The target is a DUF1579 domain-containing protein.

Target sequence: MKLLQQWAGNWAGEERIAATRWGPGGNALGVISARMELGGRILVQDYREERDGQPALQVHAVFVAEAEERFSLYWFDSYGFVPQQPAAGYWDGERLVFVRRSPRGQSRHIYTMPDARGYRFTLESSFDEGASWEPVLDADYGRAQTPG

Starting binder: MTVEELRAAVEAFRRDGRIERFREVKDQLDAAFVEARGDPARTRAINDLYEENLRLARAHGYPFIRSVLAN

None of these binders has been made or tested; all structures and binding effects are predictions.

The first design pairs F64L, in a binder loop, with I65P in helix 4. F64 rests on target A56, I65 rests on target Y79, and both hydrogen-bond to Y79 through their backbones. In this binder, the edits sharply reduce predicted binding. No reliable pose emerges. Proline lacks an amide hydrogen and may disturb the backbone bonding, but the two effects cannot be separated here.

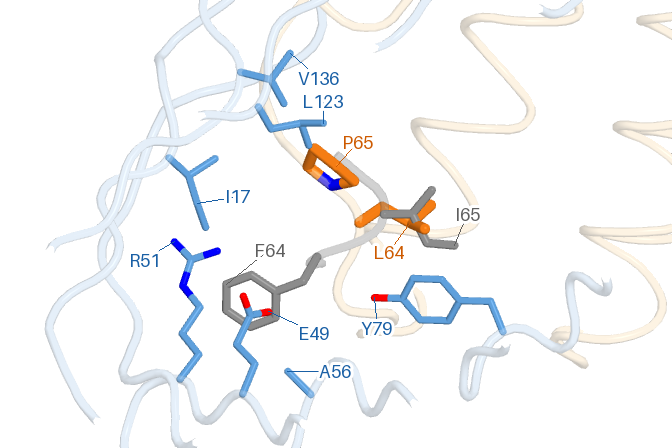
F64L and I65P overlaid on the earlier pose near target A56 and Y79, with old side chains gray, new ones orange and target residues blue. The close-ups each come from a single predicted structure, whose polar contacts are dashed; a bond that most other predictions lack is treated as absent in the text.

V68K changes a helix 4 valine that touches target W22, R104 and F127. Predicted affinity falls far below that of the running best, still the starting binder. The placement is uncertain, but a positive charge probably sits poorly among two aromatic rings and an arginine.

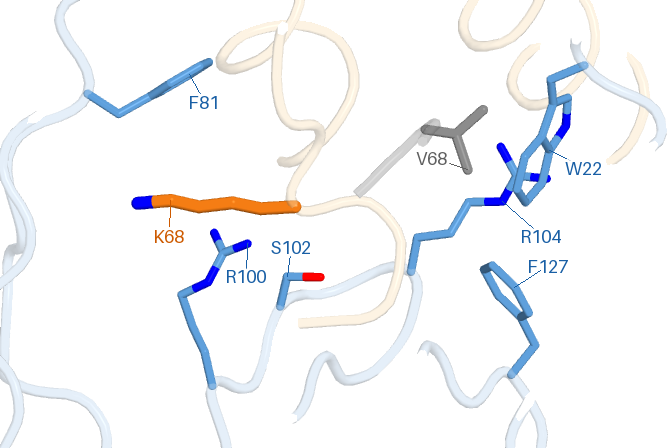
V68K overlaid on the earlier pose near target W22, R104 and F127.

Next come R23I in helix 2 and E51I in helix 3. R23 lies against target G80 and F81, while E51 touches and hydrogen-bonds to target W22. When the pair is modeled, the complex is strongly destabilized. The new contacts are unresolved, though an isoleucine side chain cannot keep that hydrogen bond.

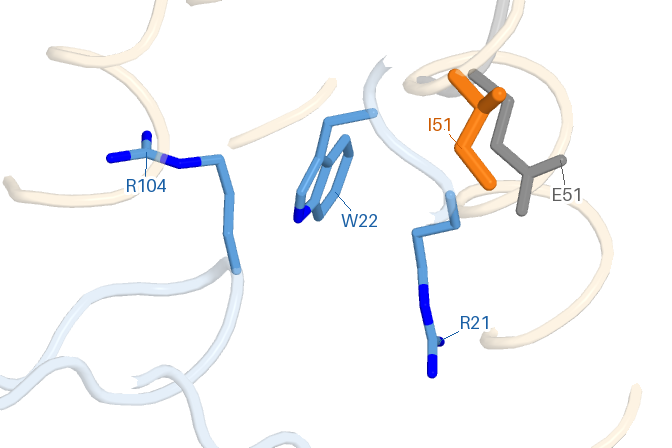
E51I beside target R21, W22 and R104.

I19V trims a helix 2 residue touching target Y79, and E51W replaces the glutamate bonded to target W22. Predicted binding deteriorates, leaving no dependable pose. Reduced packing, a lost hydrogen-bond acceptor or the tryptophan's bulk could each contribute.

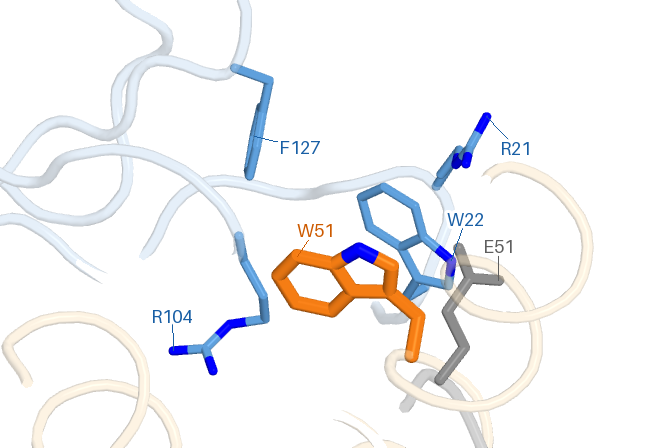
E51W with target R21, W22, R104 and F127.

D30K and Y50F both face one target loop, where binder D30 meets P103 and binder Y50 meets R104. Relative to the running best, they are predicted to be highly detrimental. The binder cannot be placed with confidence; reversing a charge near R104 is one possible cause, and losing the tyrosine hydroxyl another.

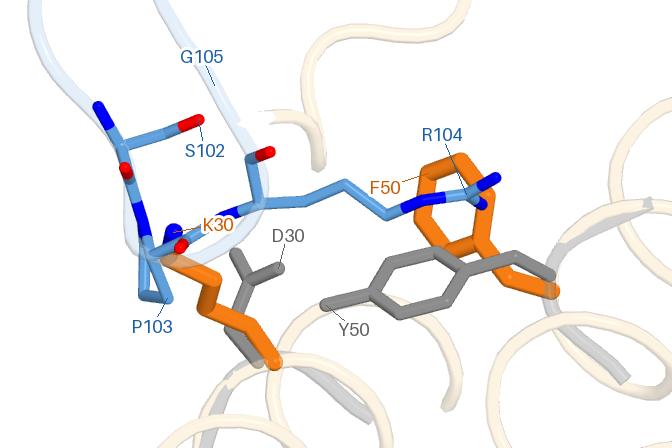
D30K and Y50F overlaid on the earlier pose by target P103 and R104.

F33D swaps out the helix 2 ring covering target P103 and R104. This edit greatly reduces predicted binding. There is no trustworthy pose to inspect, but a short, charged aspartate is presumably a poor substitute for nonpolar surface against proline.

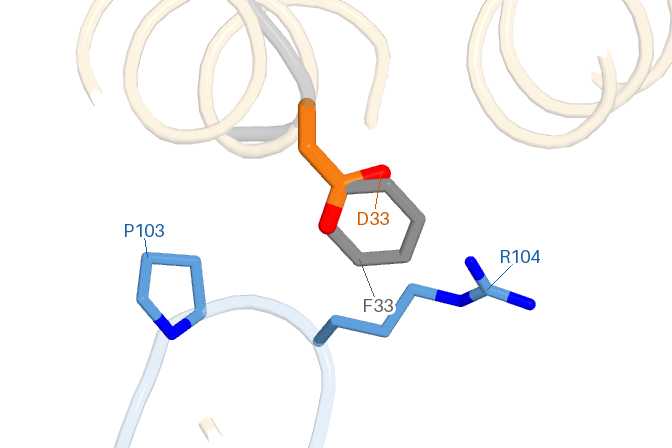
F33D overlaid on the earlier pose by target P103 and R104.

R23V and E51P return to the arginine on target G80 and F81 and the glutamate on target W22. Against the running best, computed affinity drops steeply. The geometry is unsettled, though proline could distort helix 3 as well as remove the bond to W22.

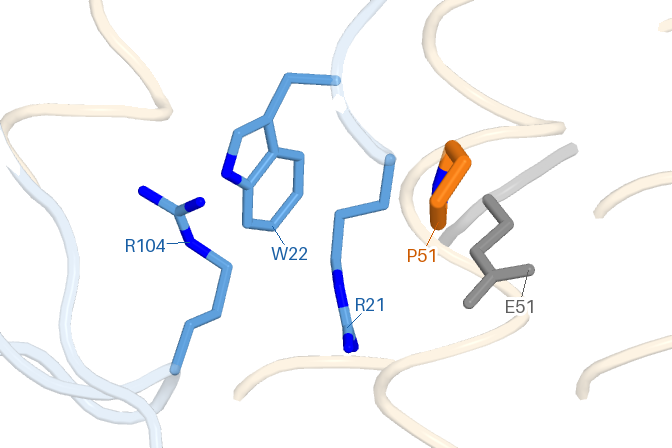
E51P near target R21, W22 and R104.

R23L replaces the same arginine, while Y50W enlarges the ring lying on target R104. With both modeled, the complex is destabilized, and no clear pose explains why. Every design altering R23 fares worse, but each carries a second edit, so the arginine's own importance stays open.

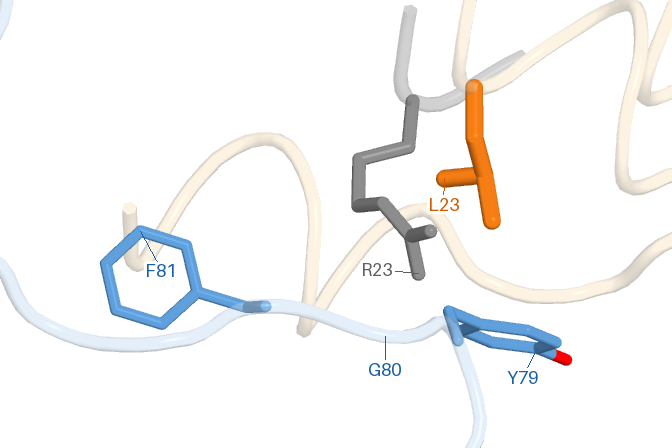
R23L alongside target Y79, G80 and F81.

L69V shortens a helix 4 leucine that touches target R104, G105, Q106 and F127 and bonds through its backbone to R100. Predicted binding remains comparable, and the starting binder stays the running best. The valine keeps only F127. The pose shifts, losing the backbone bonds to target Y79, while binder R58 gains a hydrogen bond to the backbone of target P24, which may partly compensate.

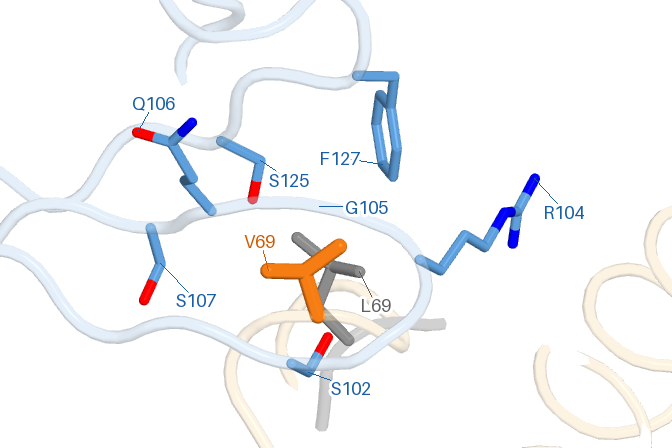
L69V among target R104, G105, Q106 and F127.

P63H changes a loop proline that only grazes target R51. The edit is likely beneficial for binding, and this design becomes the running best. H63 lies against target R51 and A56 and takes over the backbone bonding to Y79 from binder F64 and I65. As the pose shifts, binder Y62, I65 and R66 gain packing against target Y79, V136 and Y47, respectively. A freer backbone with an amide hydrogen plausibly allows this arrangement.

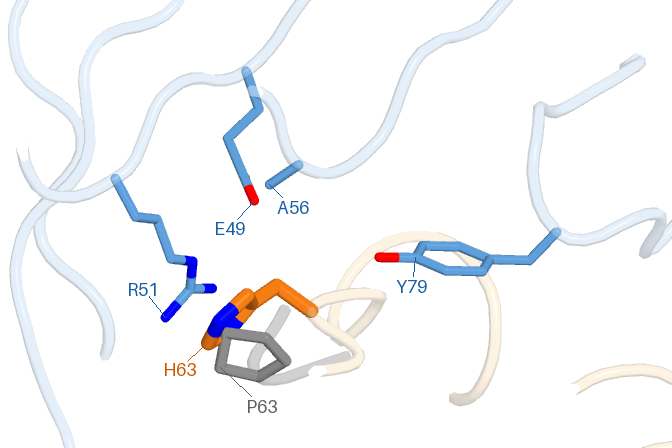
P63H with target E49, R51, A56 and Y79.

On that background come F33L and E51D. F33 covers target P103 and R104, and E51 now forms a salt bridge with target R21. Together the edits boost predicted binding, and both are carried forward. L33 keeps the ring's partners, while D51 hydrogen-bonds to target W22 and pairs with R104; binder R55 also reaches W22. The shorter acid may fit this basic patch better while leucine preserves the nonpolar cover, but neither edit can take the credit alone.

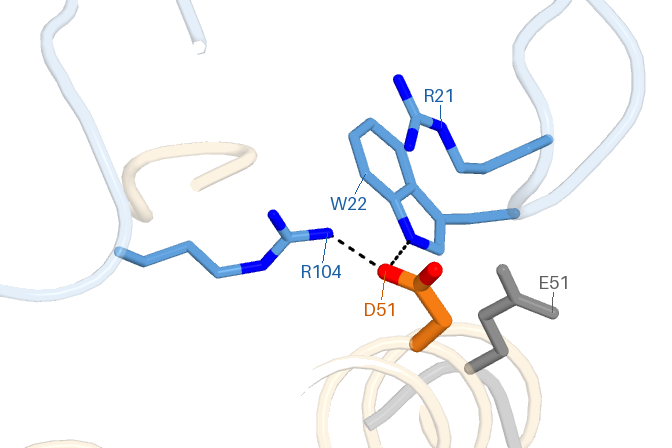
E51D beside target R21, W22 and R104.

F64L now appears by itself, at a point where the phenylalanine touches target Y79 and F81. Predicted affinity increases over the running best, and the edit is kept. L64 touches only Y79, but binder K26 gains target F81, R66 gains target W75, and R55 bonds to the backbone of target R21, while some other contacts lapse. The smaller side chain may let its neighbors settle. This casts suspicion on I65P in the first design, although the background differs.

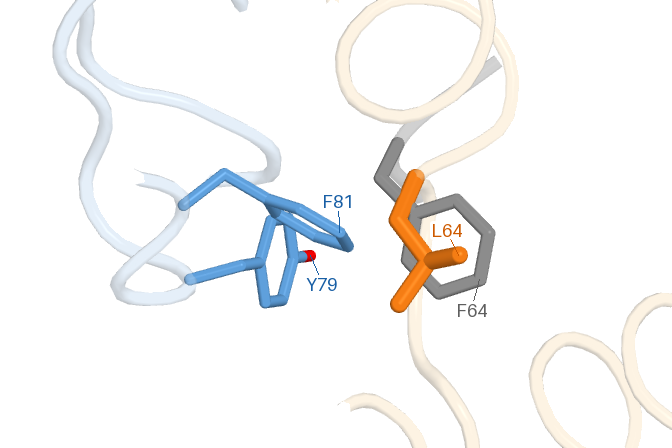
F64L next to target Y79 and F81.

R66V replaces a helix 4 arginine that reaches across the target's strands, pairing with E15, hydrogen-bonding to Y47 and lying against L57, W75, F121 and L123. When it is modeled, the complex is destabilized. Valine retains only L57 and L123, and binder L69 loses target S107 and L123. Both the reach and the charged tip of arginine seem to count.

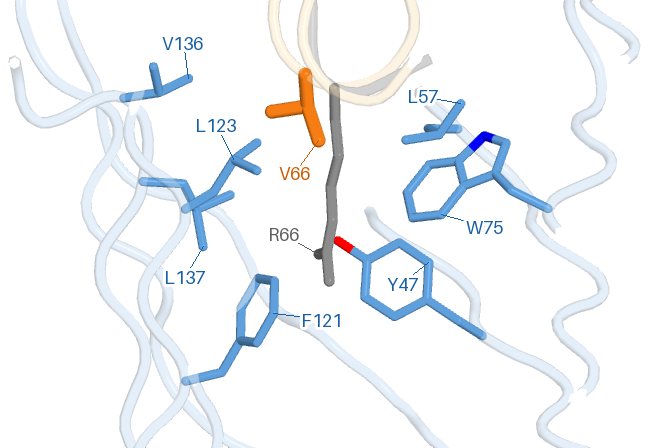
R66V among target Y47, L57, W75, F121 and L123.

H63N exchanges the histidine that touches target R51 and A56 and hydrogen-bonds to R51 and, through its backbone, Y79. Predicted binding deteriorates. Asparagine keeps all those contacts, so they do not explain the result, although binder R55 does lose its bond to target R21.

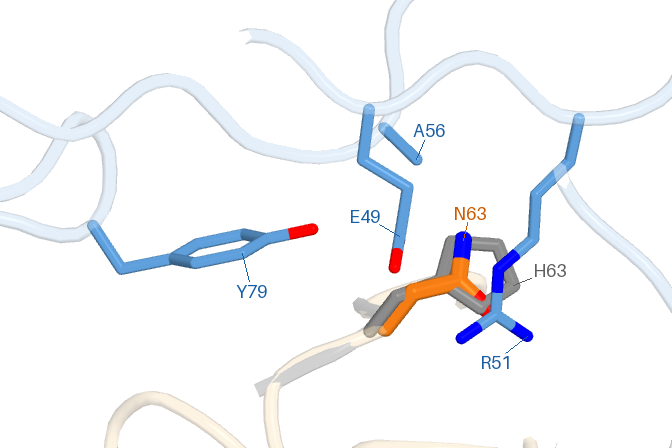
H63N with target R51, A56 and Y79.

R55N and L64Y come together. R55, in helix 3, lies along target R21 and W22 and bonds to the R21 backbone, while L64 touches target Y79. The pair is likely very detrimental to binding relative to the running best. N55 keeps only W22, Y64 finds no new partner, and binder S67 and L69 lose some packing. Lost reach at 55 or renewed aromatic bulk at 64 could be responsible.

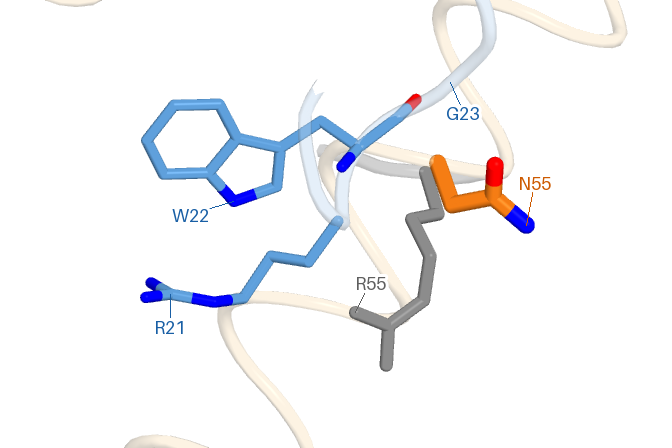
R55N near target R21, W22 and G23.

N47Y enlarges a binder helix 3 residue that rests on target R104. In this binder, it greatly reduces predicted binding. The tyrosine keeps R104, bonds to its backbone and also touches target R21, so the contacts offer no explanation. Added contacts need not mean a better fit.

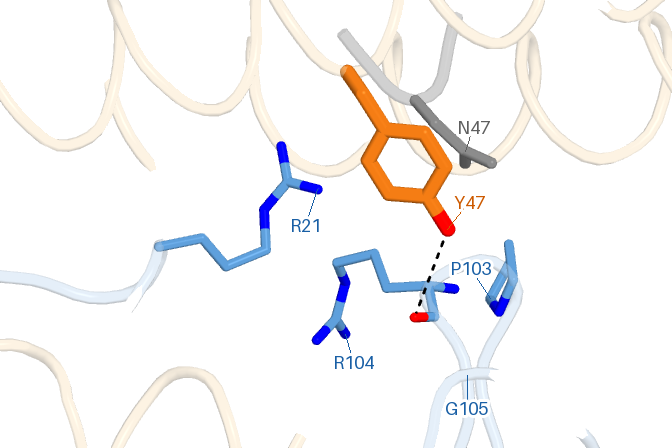
N47Y by target R21, P103, R104 and G105.

The best design overall carries F33L, E51D, P63H and F64L, and is predicted to bind far better than the start, with a confidently modeled interface.

Final binder: MTVEELRAAVEAFRRDGRIERFREVKDQLDAALVEARGDPARTRAINDLYDENLRLARAHGYHLIRSVLAN

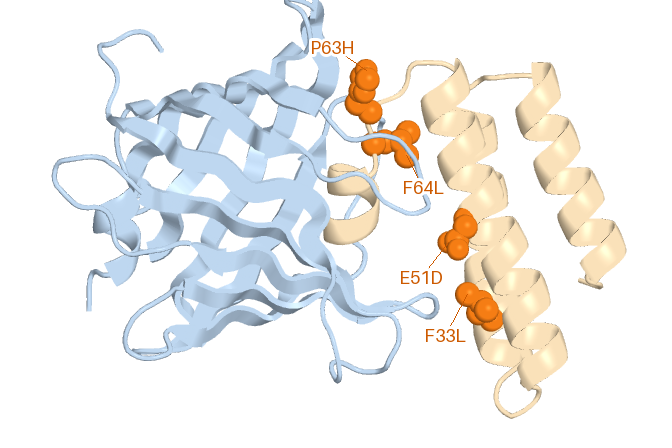
The final complex, with the target pale blue, the binder pale orange and the side chains that differ from the start as orange spheres.

The predictions favor a binder that reaches the target's strands while holding the surrounding loops. On the strands, binder position 66 suits arginine, long enough to cross the hydrophobic surface and meet target E15 and Y47. Binder L69 packs nearby, though valine is tolerated there in an earlier pose. Beside target R51 and Y79, histidine is preferred to proline or asparagine at 63, and leucine to phenylalanine at 64. Target P103 calls for a nonpolar residue at 33, while the patch of R21, W22 and R104 appears to suit a short acid at 51 and arginine at 55, both inferred from paired edits. The predictions argue against aspartate at 33, tyrosine at 47, valine at 66 and lysine at 68, and, less directly, against proline at helical positions 51 and 65.